# Designing an antibody Fv against a Sphingomonas LexA family regulator

The target is a LexA family transcriptional regulator from Sphingomonas.

Target sequence: MPGFIFDRELVRSRMQEKGVNRSDLAKGVGLPHASAVSKIFNGERAVKVDEAARIYDFLDLRQVEGTGVRSIPIIGLAAAGNWRDAIAMPLGQMVIPDHLTGDRAFAIEVKGDSMNLLIDDGGWVAIDPEDQVLKAGKCYLIQNDEFGVTVKRYMSKPARFEPVSDNPEHKAFEVTDVRYHILGRVVWKGEPL

Starting Fv, numbered sequentially along each chain: VH: QVQLQQSGAELVKPGASVKISCKASGVTSTSYTLNWVKQRPGKGLEWIGQINTDDGAANYNGKFKGKATLTADKSSSTAYMQLSSLSSEDSAVYFCARYTLPPFYPAMEYWGQGTSVTVSS VL: DIQMTQTTSSLSASLGDRVTISCRASQDVKDYLNWYQQKPDGTVKLLIYYTNELASGVPSRFSGSGSGTDYSLTISNLEQEDIATYFCQQDWYFPTTFGGGTKLEIK

The two are predicted to dock like this:
């Protein structure tokens, strides 16, 4: 679903070009005061679609409707022990719908058959790392000392992680007495055909 | 801003039970994973267990199985720990703590203020 | 369970000093090693996660290092606010376990 993209840096640049300060902008677009503008630029306040449109009109900017997609970095699983470096040097980019997750989303390249009921070798899955709440039926990227890093489906009653693979070597485990780390929820997938 | 507010100090007798609460605020979801930690003077910190507040699933340190029971009320964003059959060894400060995890390495980022439990003979 | 040992239970240093607090695990904890600060009023905060990553808002005079079984927290240029007890935690093995703490005092 396409959405309007509010480009903060374009707006700042245009304000500087036109000599419009934040107070001028607030008055011109019906925001209560300059601090509301500052909070929008600092990320402390969301901008509503109608507010963004009024800002663009006031500054004589053309509204460019978003493509409904954005790029996220593809991270190598071999860098599991050094995730900061892996984010800084991604393997590539994956395109996802832009409303799925926040700014910290990443993708992993699927290798092998550990998740072949979800996606085949050579595909990608997108991860929302800020979604740490285990809900039954959802898939998560998880790490523990037995299997390293893989995707499993969380189920309740009993609380457990189930493989998303038809290979019997990939095992389910109950969460009792096992340490595991949730790296995020799987929110999207893509594969070449 | 995530904040964890715990119930007040408890003075209790040996053999009794006590129930400590931990209420989360500043969160966008009523479901989260909450950890409980015990601190006795000179013994450092001990992890008691964690609870998934969505489905009530708990995972306990074996040392605390039978001692602690974790529950949660999703509608009020409040988690509870009950300690049973109290003895002097249960006299401690008890913390709730929440992992908040962008991007990759989980740690207990948010801590409650602690609840002092004193078991007097 | 993985034993986490902080052999120094108490440490005194002067303002401006550099101190190192050690933490040893009974097995390789794969760099899943966190450091927490507990102020005298009892409040606890995360300082360092994953051996050497600074938590949000933590001054750069704090740093972490180590690998395998041997880890360290270094505080450079000590300030009065650094009076606290420091705990390490391994988070690789079940159950997660903590060190006994190192109390830092300014003389």
């Amino acid at each position: 679903m396409p959405g309007f993209i509010f480009d903060r840096e374009l707006v700042r640049s245009r304000m500087q070009e036109k000599g419009v300060n934040r107070s001028d902008l607030a008055k011109g677009v019906g925001l209560p005061h300059a601090s509301a503008v500052s909070k929008i630029f600092n990320g402390e306040r969301a901008v509503k679609v109608d507010e963004a449109a009024r800002i663009y009109d006031f500054l004589d900017l053309r509204q460019v409707e978003g493509t409904g997609v954005r790029s996220i970095p593809i991270i190598g699983l071999a860098a599991a022990g050094n995730w900061r470096d892996a984010i800084a040097m991604p393997l590539g980019q994956m395109v996802i719908p832009d409303h799925l997750t926040g700014d910290r989303a990443f993708a992993i390249e699927v290798k092998g058959d550990s998740m072949n009921l979800l996606i085949d070798d050579g595909g990608w899955v997108a991860i929302d790392p800020e979604d740490q709440v285990l809900k039954a039926g959802k898939c998560y990227l998880i790490q523990n000392d037995e299997f390293g890093v893989t995707v499993k489906r969380y189920m309740s009653k009993p609380a457990r992680f189930e493989p998303v693979s038809d290979n019997p070597e990939h095992k389910a485990f109950e969460v009792t007495d096992v340490r595991y780390h949730i790296l995020g929820r799987v929110v999207w997938k893509g594969e070449p055909l | 801003q995530v904040q964890l507010q715990q119930s007040g100090a408890e003075l209790v007798k040996p053999g009794a039970s006590v129930k400590i609460s931990c209420k989360a605020s500043g969160v966008t979801s009523t479901s989260y994973t909450l950890n409980w930690v015990k601190q006795r003077p000179g013994k450092g910190l001990e992890w008691i267990g964690q609870i998934n507040t969505d489905d009530g699933a708990a995972n306990y340190n074996g040392k605390f199985k039978g001692k602690a029971t974790l529950t949660a009320d999703k509608s009020s964003s409040t988690a509870y720990m009950q300690l049973s059959s109290l003895s002097s060894e249960d006299s401690a400060v008890y913390f709730c703590a929440r992992y908040t995890l962008p991007p990759f390495y989980p740690a207990m980022e948010y801590w409650g203020q602690g609840t002092s439990v004193t078991v007097s003979s | 369970d993985i034993q986490m040992t902080q052999t120094t239970s108490s440490l005194s240093a002067s303002l401006g000093d550099r101190v190192t607090i050690s933490c040893r695990a009974s097995q390789d904890v794969k760099d899943y090693l966190n450091w927490y600060q507990q102020k005298p009023d009892g409040t606890v905060k995360l300082l360092i996660y994953y051996t050497n990553e600074l938590a949000s808002g933590v001054p750069s005079r704090f740093s972490g290092s180590g690998s395998g079984t041997d880890y360290s927290l270094t505080i450079s240029n000590l300030e009065q606010e650094d009076i606290a007890t420091y705990f390490c935690q391994q988070d690789w093995y079940f159950p997660t376990t903590f060190g006994g703490g190192t109390k830092l005092e300014i003389k």

All structures and outcomes here come from computation, and none reflects a measured affinity.

## Heavy-chain D54P and light-chain D91Y

This mutant combines heavy-chain D54P in CDR-H2 with light-chain D91Y in CDR-L3, and predicted affinity decreases sharply. In the starting design, heavy-chain D54 forms a salt bridge with target K135. Light-chain D91 forms one with target R179, rests against target H181 and hydrogen-bonds to it through its own backbone.

Neither proline nor tyrosine supplies the negative charge, and the mutant cannot be placed reliably on the target. Either replacement could be responsible. The starting design remains the current lead.

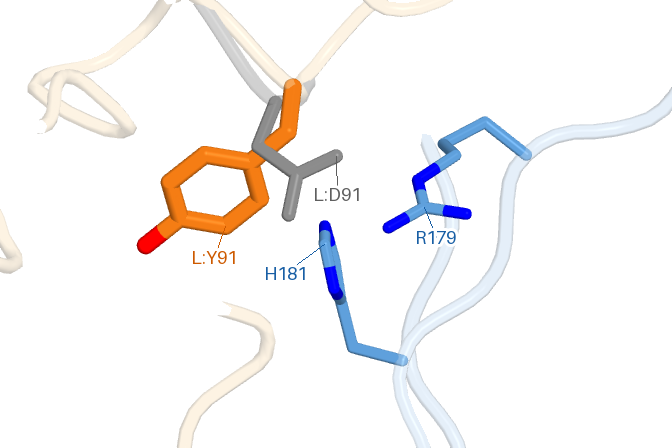
Light-chain D91Y is overlaid on the earlier pose near target R179 and H181, with the old side chain gray, the new one orange and target residues blue. The close-ups each come from a single predicted structure, whose polar contacts are dashed; some don't hold up in repeat predictions, and the text doesn't count them.

## Light-chain D91V

On its own, light-chain D91V is predicted to be severely damaging. Valine is close to aspartate in size but cannot pair with target R179, and no dependable binding pose emerges. Because this smaller side chain also fares badly, the likely problem at this position is the missing carboxylate more than added bulk. The replacement is dropped.

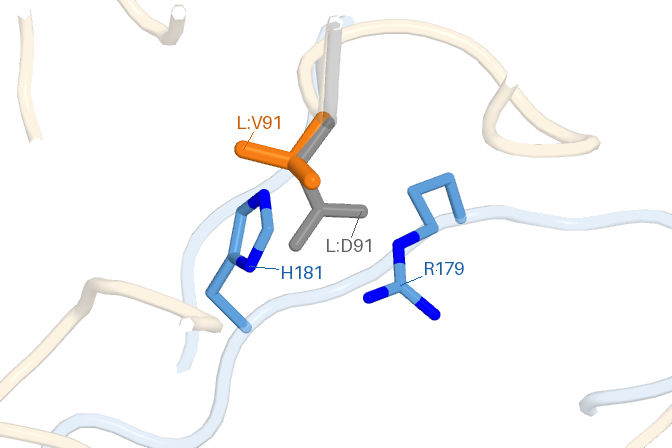
Light-chain D91V is superimposed on the earlier pose beside target R179 and H181.

## Light-chain F94W

The calculation strongly disfavors light-chain F94W in CDR-L3. The original phenylalanine lies against target loop residues D177, V178 and R179. Tryptophan is also aromatic, but its broader, fused ring system may not fit there. The mutant's pose is too uncertain to confirm a clash, and F94 stays.

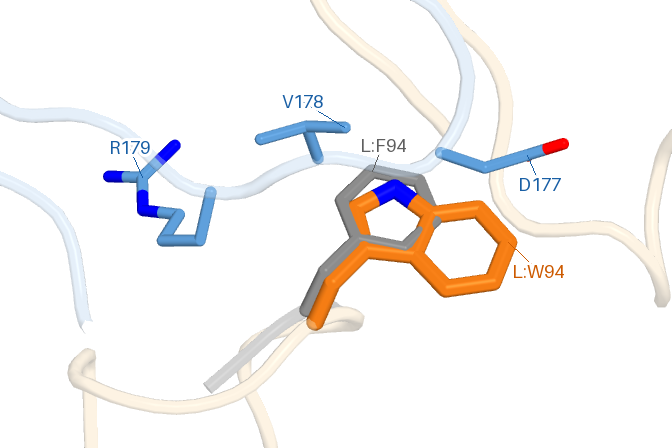
Light-chain F94W is shown on the earlier pose with target D177, V178 and R179.

## Heavy-chain T33E

Heavy-chain T33E, in CDR-H1, is expected to help. Threonine only grazes target Q132, whereas the longer glutamate also brushes target V133, L134 and I182. Extra reach may fill the interface better, but these faint contacts do not really explain the gain. This mutant becomes the current lead.

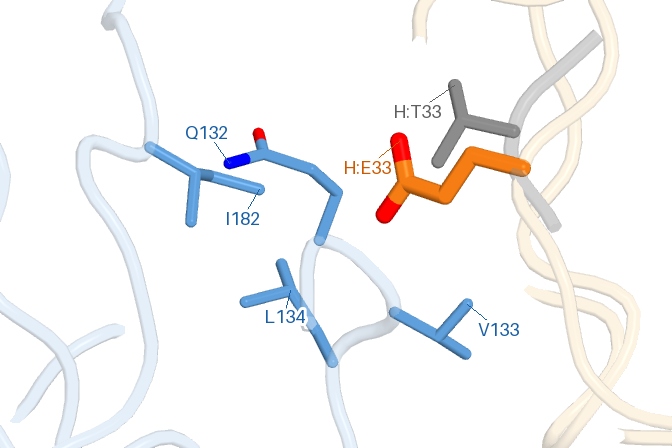
Heavy-chain T33E is shown with target Q132, V133, L134 and I182.

## Heavy-chain N59R and light-chain D91E

With heavy-chain N59R in CDR-H2 and light-chain D91E, predicted affinity decreases. Heavy-chain N59 hydrogen-bonds to the backbone of target V175 and D177 and sits against target T176. Arginine gives these up to lean on target Y180. Light-chain E91 keeps the backbone hydrogen bond to target H181 but loses the salt bridge to target R179, despite retaining its charge.

The pose shifts, parting heavy-chain K65 from target D177 and heavy-chain F104 from target W83 and I87. Side-chain length may matter as much as charge at light-chain 91, although the two replacements cannot be judged separately. Neither is kept.

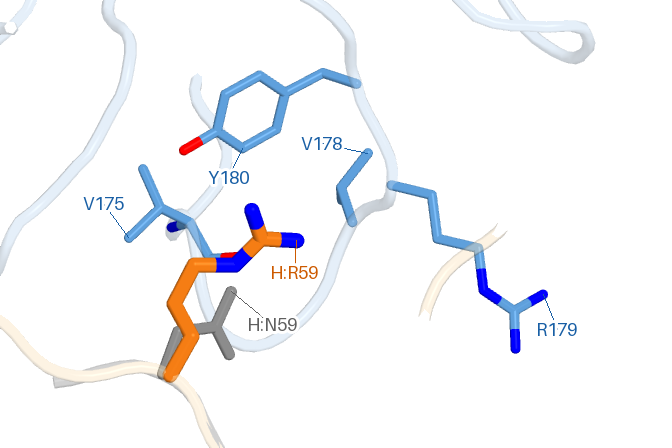
Heavy-chain N59R is shown near target V175, V178, R179 and Y180, with the old binder overlaid on the new pose.

## Light-chain N52R and F94S

Pairing light-chain N52R in CDR-L2 with light-chain F94S is expected to hurt. N52 hydrogen-bonds to target R84, while the incoming arginine presses one positive charge against another. At light-chain 94, the small serine still meets target R179 but no longer covers target D177 and V178.

Some contacts form elsewhere, but heavy-chain N59 and K65 both lose their links to target D177. Repulsion and reduced packing are each plausible causes, and the current lead is unchanged.

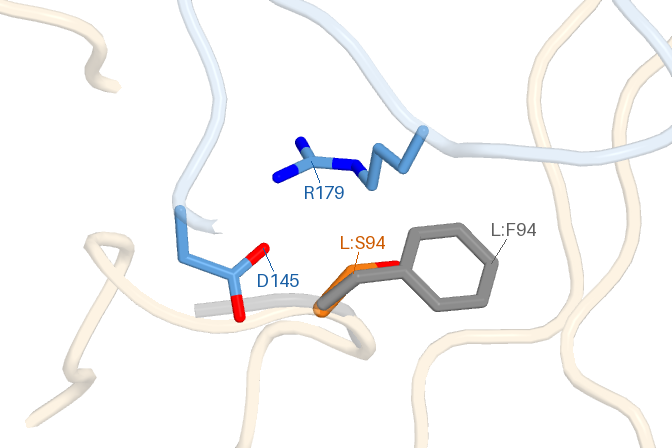
Light-chain F94S is shown with target D145 and R179, with the old binder superimposed on the new pose.

## Light-chain Y50D

Light-chain Y50D, in CDR-L2, is disfavored by the calculation. The tyrosine hydrogen-bonds to the backbone of target G81. Aspartate loses that bond and only skims target R84, without forming a salt bridge. Heavy-chain F104 also comes away from target W83, I87 and F106, suggesting that the tyrosine helps seat the binder on this hydrophobic patch. Y50 is retained.

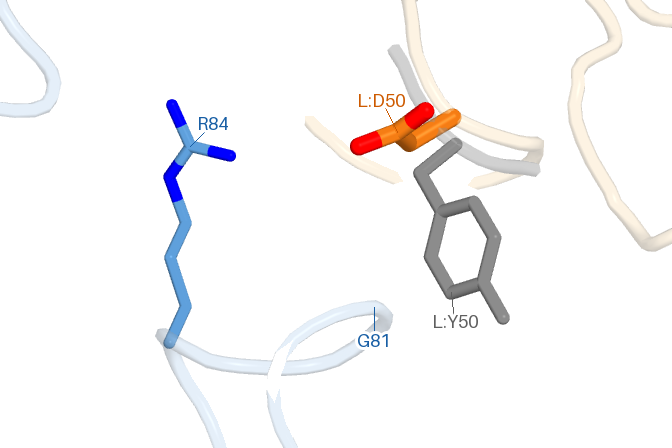
Light-chain Y50D is shown beside target G81 and R84.

## Heavy-chain P106Q and light-chain N52D

Together, heavy-chain P106Q in CDR-H3 and light-chain N52D are predicted to be advantageous. Proline rests on target H181, whereas glutamine uses its amide to hydrogen-bond to target R179. At light-chain 52, a hydrogen bond to target R84 becomes a salt bridge. Heavy-chain F104 additionally reaches target L183.

The contrast with the N52R mutant fits a preference for negative charge beside target R84, though neither mutant tests that position alone. Both replacements enter the current lead.

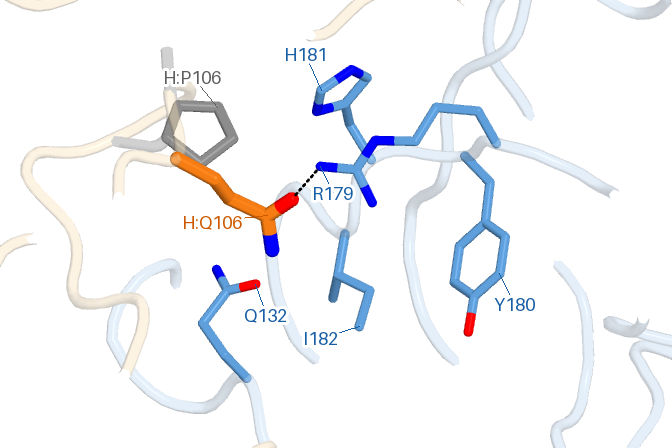
Heavy-chain P106Q is shown among target Q132, R179, Y180, H181 and I182.

## Heavy-chain Y32D and light-chain E53T

Heavy-chain Y32D in CDR-H1, combined with light-chain E53T in CDR-L2, is expected to hurt substantially. Heavy-chain Y32 makes only glancing contact with target V133, and aspartate adds an equally faint one with target K135. Light-chain E53 lies against target R84 and forms a salt bridge with it, while the short, neutral threonine makes no lasting contact.

Heavy-chain N52 also loses its hydrogen bond to the backbone of target L134, and heavy-chain F104 leaves target I75 and I87. The broken salt bridge is a plausible cause, but removing the tyrosine might also disturb CDR-H1. Both replacements are discarded.

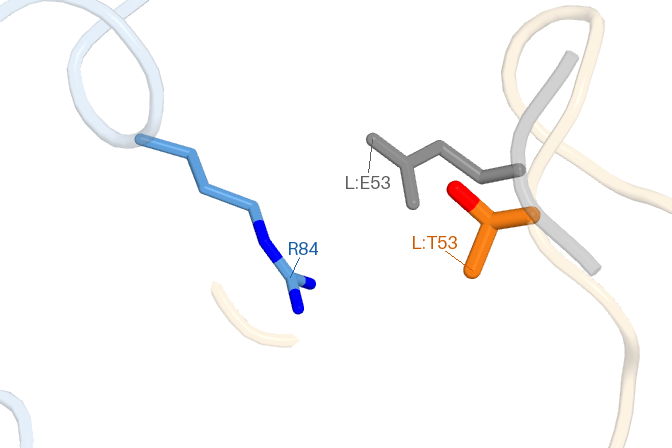
Light-chain E53T is shown next to target R84.

## Heavy-chain L101S and P102I

Predicted affinity increases with heavy-chain L101S and P102I, neighbors in CDR-H3. Position 101 stays peripheral: leucine grazes target P129 and Q132, and serine grazes target E130 and Q132. P102 has no persistent contact in the current lead, but I102 hydrogen-bonds to target Q132 through its backbone.

Replacing proline frees a backbone NH and relaxes the loop's geometry, which may permit this bond. The serine's share of the gain is unknown, and the pair is carried forward.

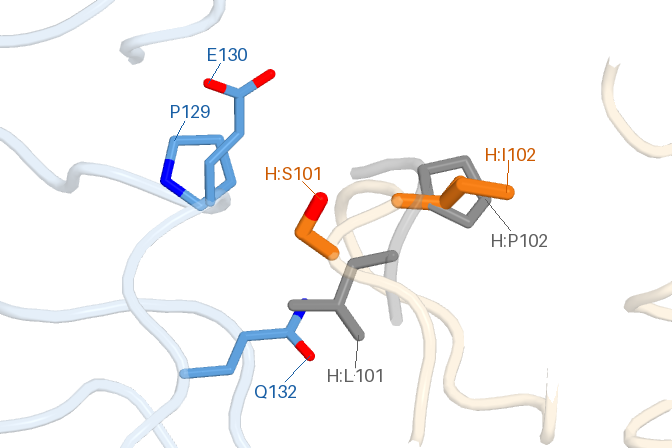
Heavy-chain L101S and P102I are shown with target P129, E130 and Q132.

## Light-chain K30N

Light-chain K30N, in CDR-L1, is favored by the calculation. Lysine makes only marginal contact with target D145, and asparagine has no stable partner, so local contacts do not account for the result.

Elsewhere, heavy-chain P103 settles against target E130, and heavy-chain F104 gains packing and a backbone-to-backbone hydrogen bond with target P129. Meanwhile, hydrogen bonds from light-chain Y50 to target G81 and from light-chain W92 to target D145 disappear. The benefit may come indirectly, through better seating of CDR-H3. This mutant is now the current lead.

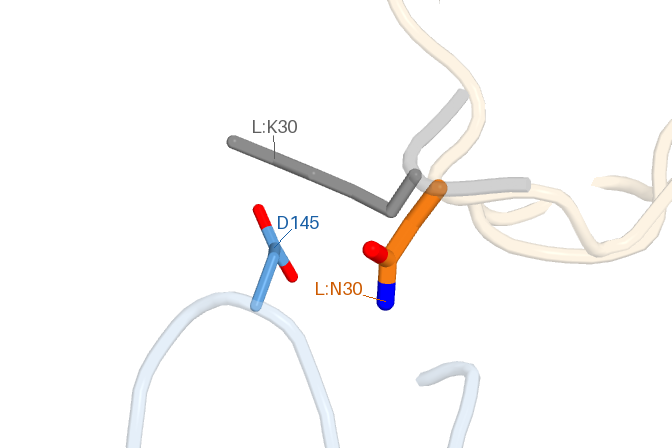
Light-chain K30N is shown near target D145.

## Heavy-chain S31F and D55I

The combination of heavy-chain S31F in CDR-H1 and D55I in CDR-H2 is predicted to be highly damaging. S31 only brushes target V133 and K135, but D55 hydrogen-bonds to target Y154 and S156. Isoleucine's side chain cannot make those bonds, and phenylalanine adds bulk beside a partly polar loop. With no reliable pose for the mutant, either explanation remains possible. Neither replacement is adopted.

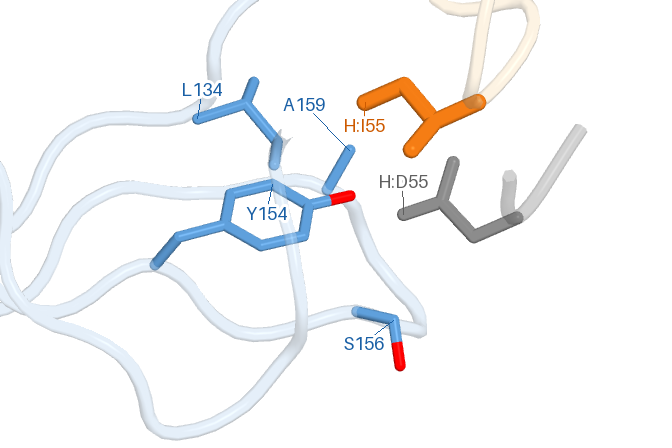
Heavy-chain D55I is shown with target L134, Y154, S156 and A159.

## Light-chain F94Y

Light-chain F94Y is predicted to be tolerated, with essentially no change. Tyrosine preserves the packing on target D177, V178 and R179 and adds a hydrogen bond to D177. That bond may merely repay the cost of taking the hydroxyl out of water. Alongside the tryptophan and serine mutants, this suggests that a single aromatic ring suits the site. The current lead keeps F94.

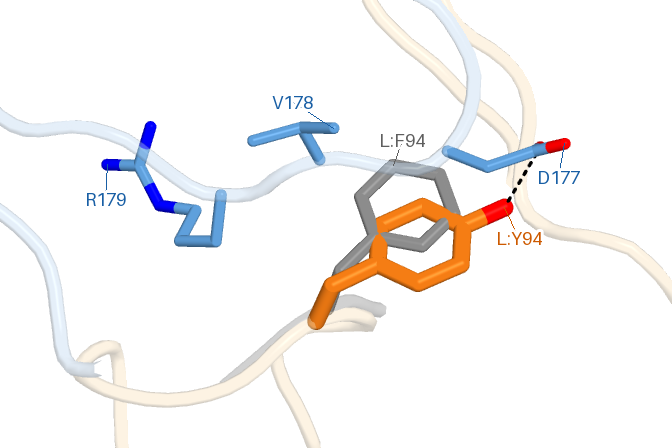
Light-chain F94Y is shown against target D177, V178 and R179.

## Light-chain Y50L

Predicted affinity falls with light-chain Y50L. In the current lead, the tyrosine lies against both target W83 and R84, whereas leucine reaches only W83. Heavy-chain Y105 also loses its packing on target W83, and heavy-chain D55 its hydrogen bond to target S156.

Since both aspartate and leucine fall short, the broad tyrosine ring probably offers something that neither charge nor hydrophobicity alone provides. The replacement is set aside.

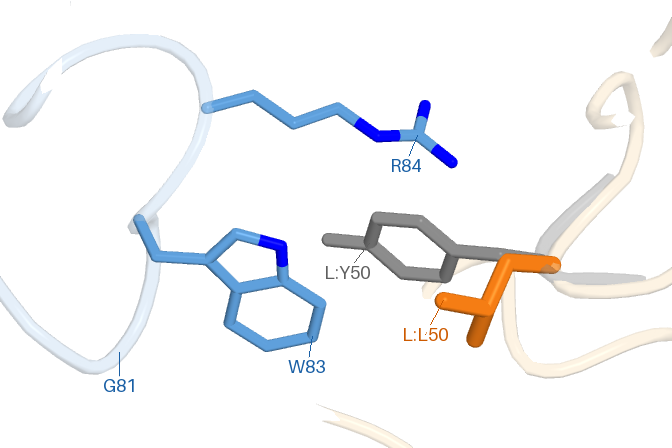
Light-chain Y50L is shown with target G81, W83 and R84.

## Heavy-chain D54G

Heavy-chain D54G is strongly disfavored by the calculation. Glycine removes the carboxylate that pairs with target K135, and the mutant finds no trustworthy pose. Added flexibility could contribute, but the lost salt bridge is the feature shared with the earlier proline replacement. D54 is kept.

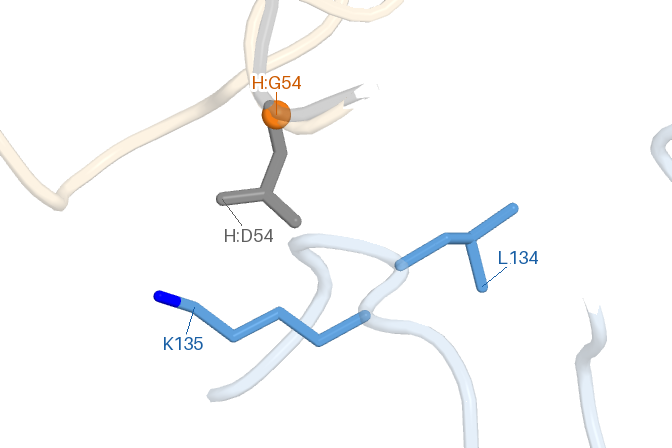
Heavy-chain D54G is overlaid on the earlier pose near target L134 and K135.

## The final design

The best design carries heavy-chain T33E, L101S, P102I and P106Q, with light-chain K30N and N52D. It is strongly favored over the starting design, and its interface is predicted with confidence.

Final sequence: VH: QVQLQQSGAELVKPGASVKISCKASGVTSTSYELNWVKQRPGKGLEWIGQINTDDGAANYNGKFKGKATLTADKSSSTAYMQLSSLSSEDSAVYFCARYTSIPFYQAMEYWGQGTSVTVSS VL: DIQMTQTTSSLSASLGDRVTISCRASQDVNDYLNWYQQKPDGTVKLLIYYTDELASGVPSRFSGSGSGTDYSLTISNLEQEDIATYFCQQDWYFPTTFGGGTKLEIK

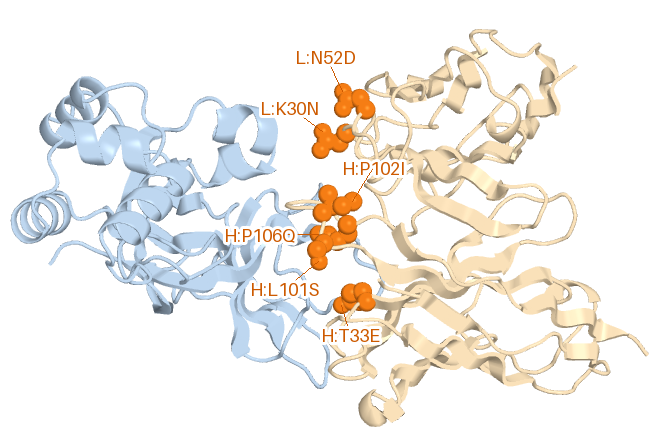
The final complex shows the target in pale blue and the binder in pale orange, with side chains that differ from the start as orange spheres.

## What this target wants from a binder

The predictions favor acidic partners for the target's exposed positive charges. The clearest cases are heavy-chain D54 opposite target K135 and light-chain D91 opposite target R179. Light-chain D52 and E53 both pair with target R84, although their evidence comes from combined replacements.

Aromatic side chains supply much of the modelled packing. Light-chain 50 favors tyrosine against target W83 and R84, and light-chain 94 accepts phenylalanine or tyrosine along target D177 to R179. Heavy-chain F104 and Y105 and light-chain Y32 and W92 also pack on the target, but are never varied.

Polar groups complete the interface. Heavy-chain D55 bonds to target Y154 and S156, and heavy-chain N59 to the backbone of target V175 and D177. In the final CDR-H3, heavy-chain Q106 and the backbones of I102 and Y105 converge on target Q132.

The predictions argue against removing the key carboxylates, placing positive charge beside target R84, or trading light-chain Y50 for a smaller, nonaromatic residue. They also warn against assuming that a similar but larger side chain will fit, most clearly for tryptophan at light-chain 94.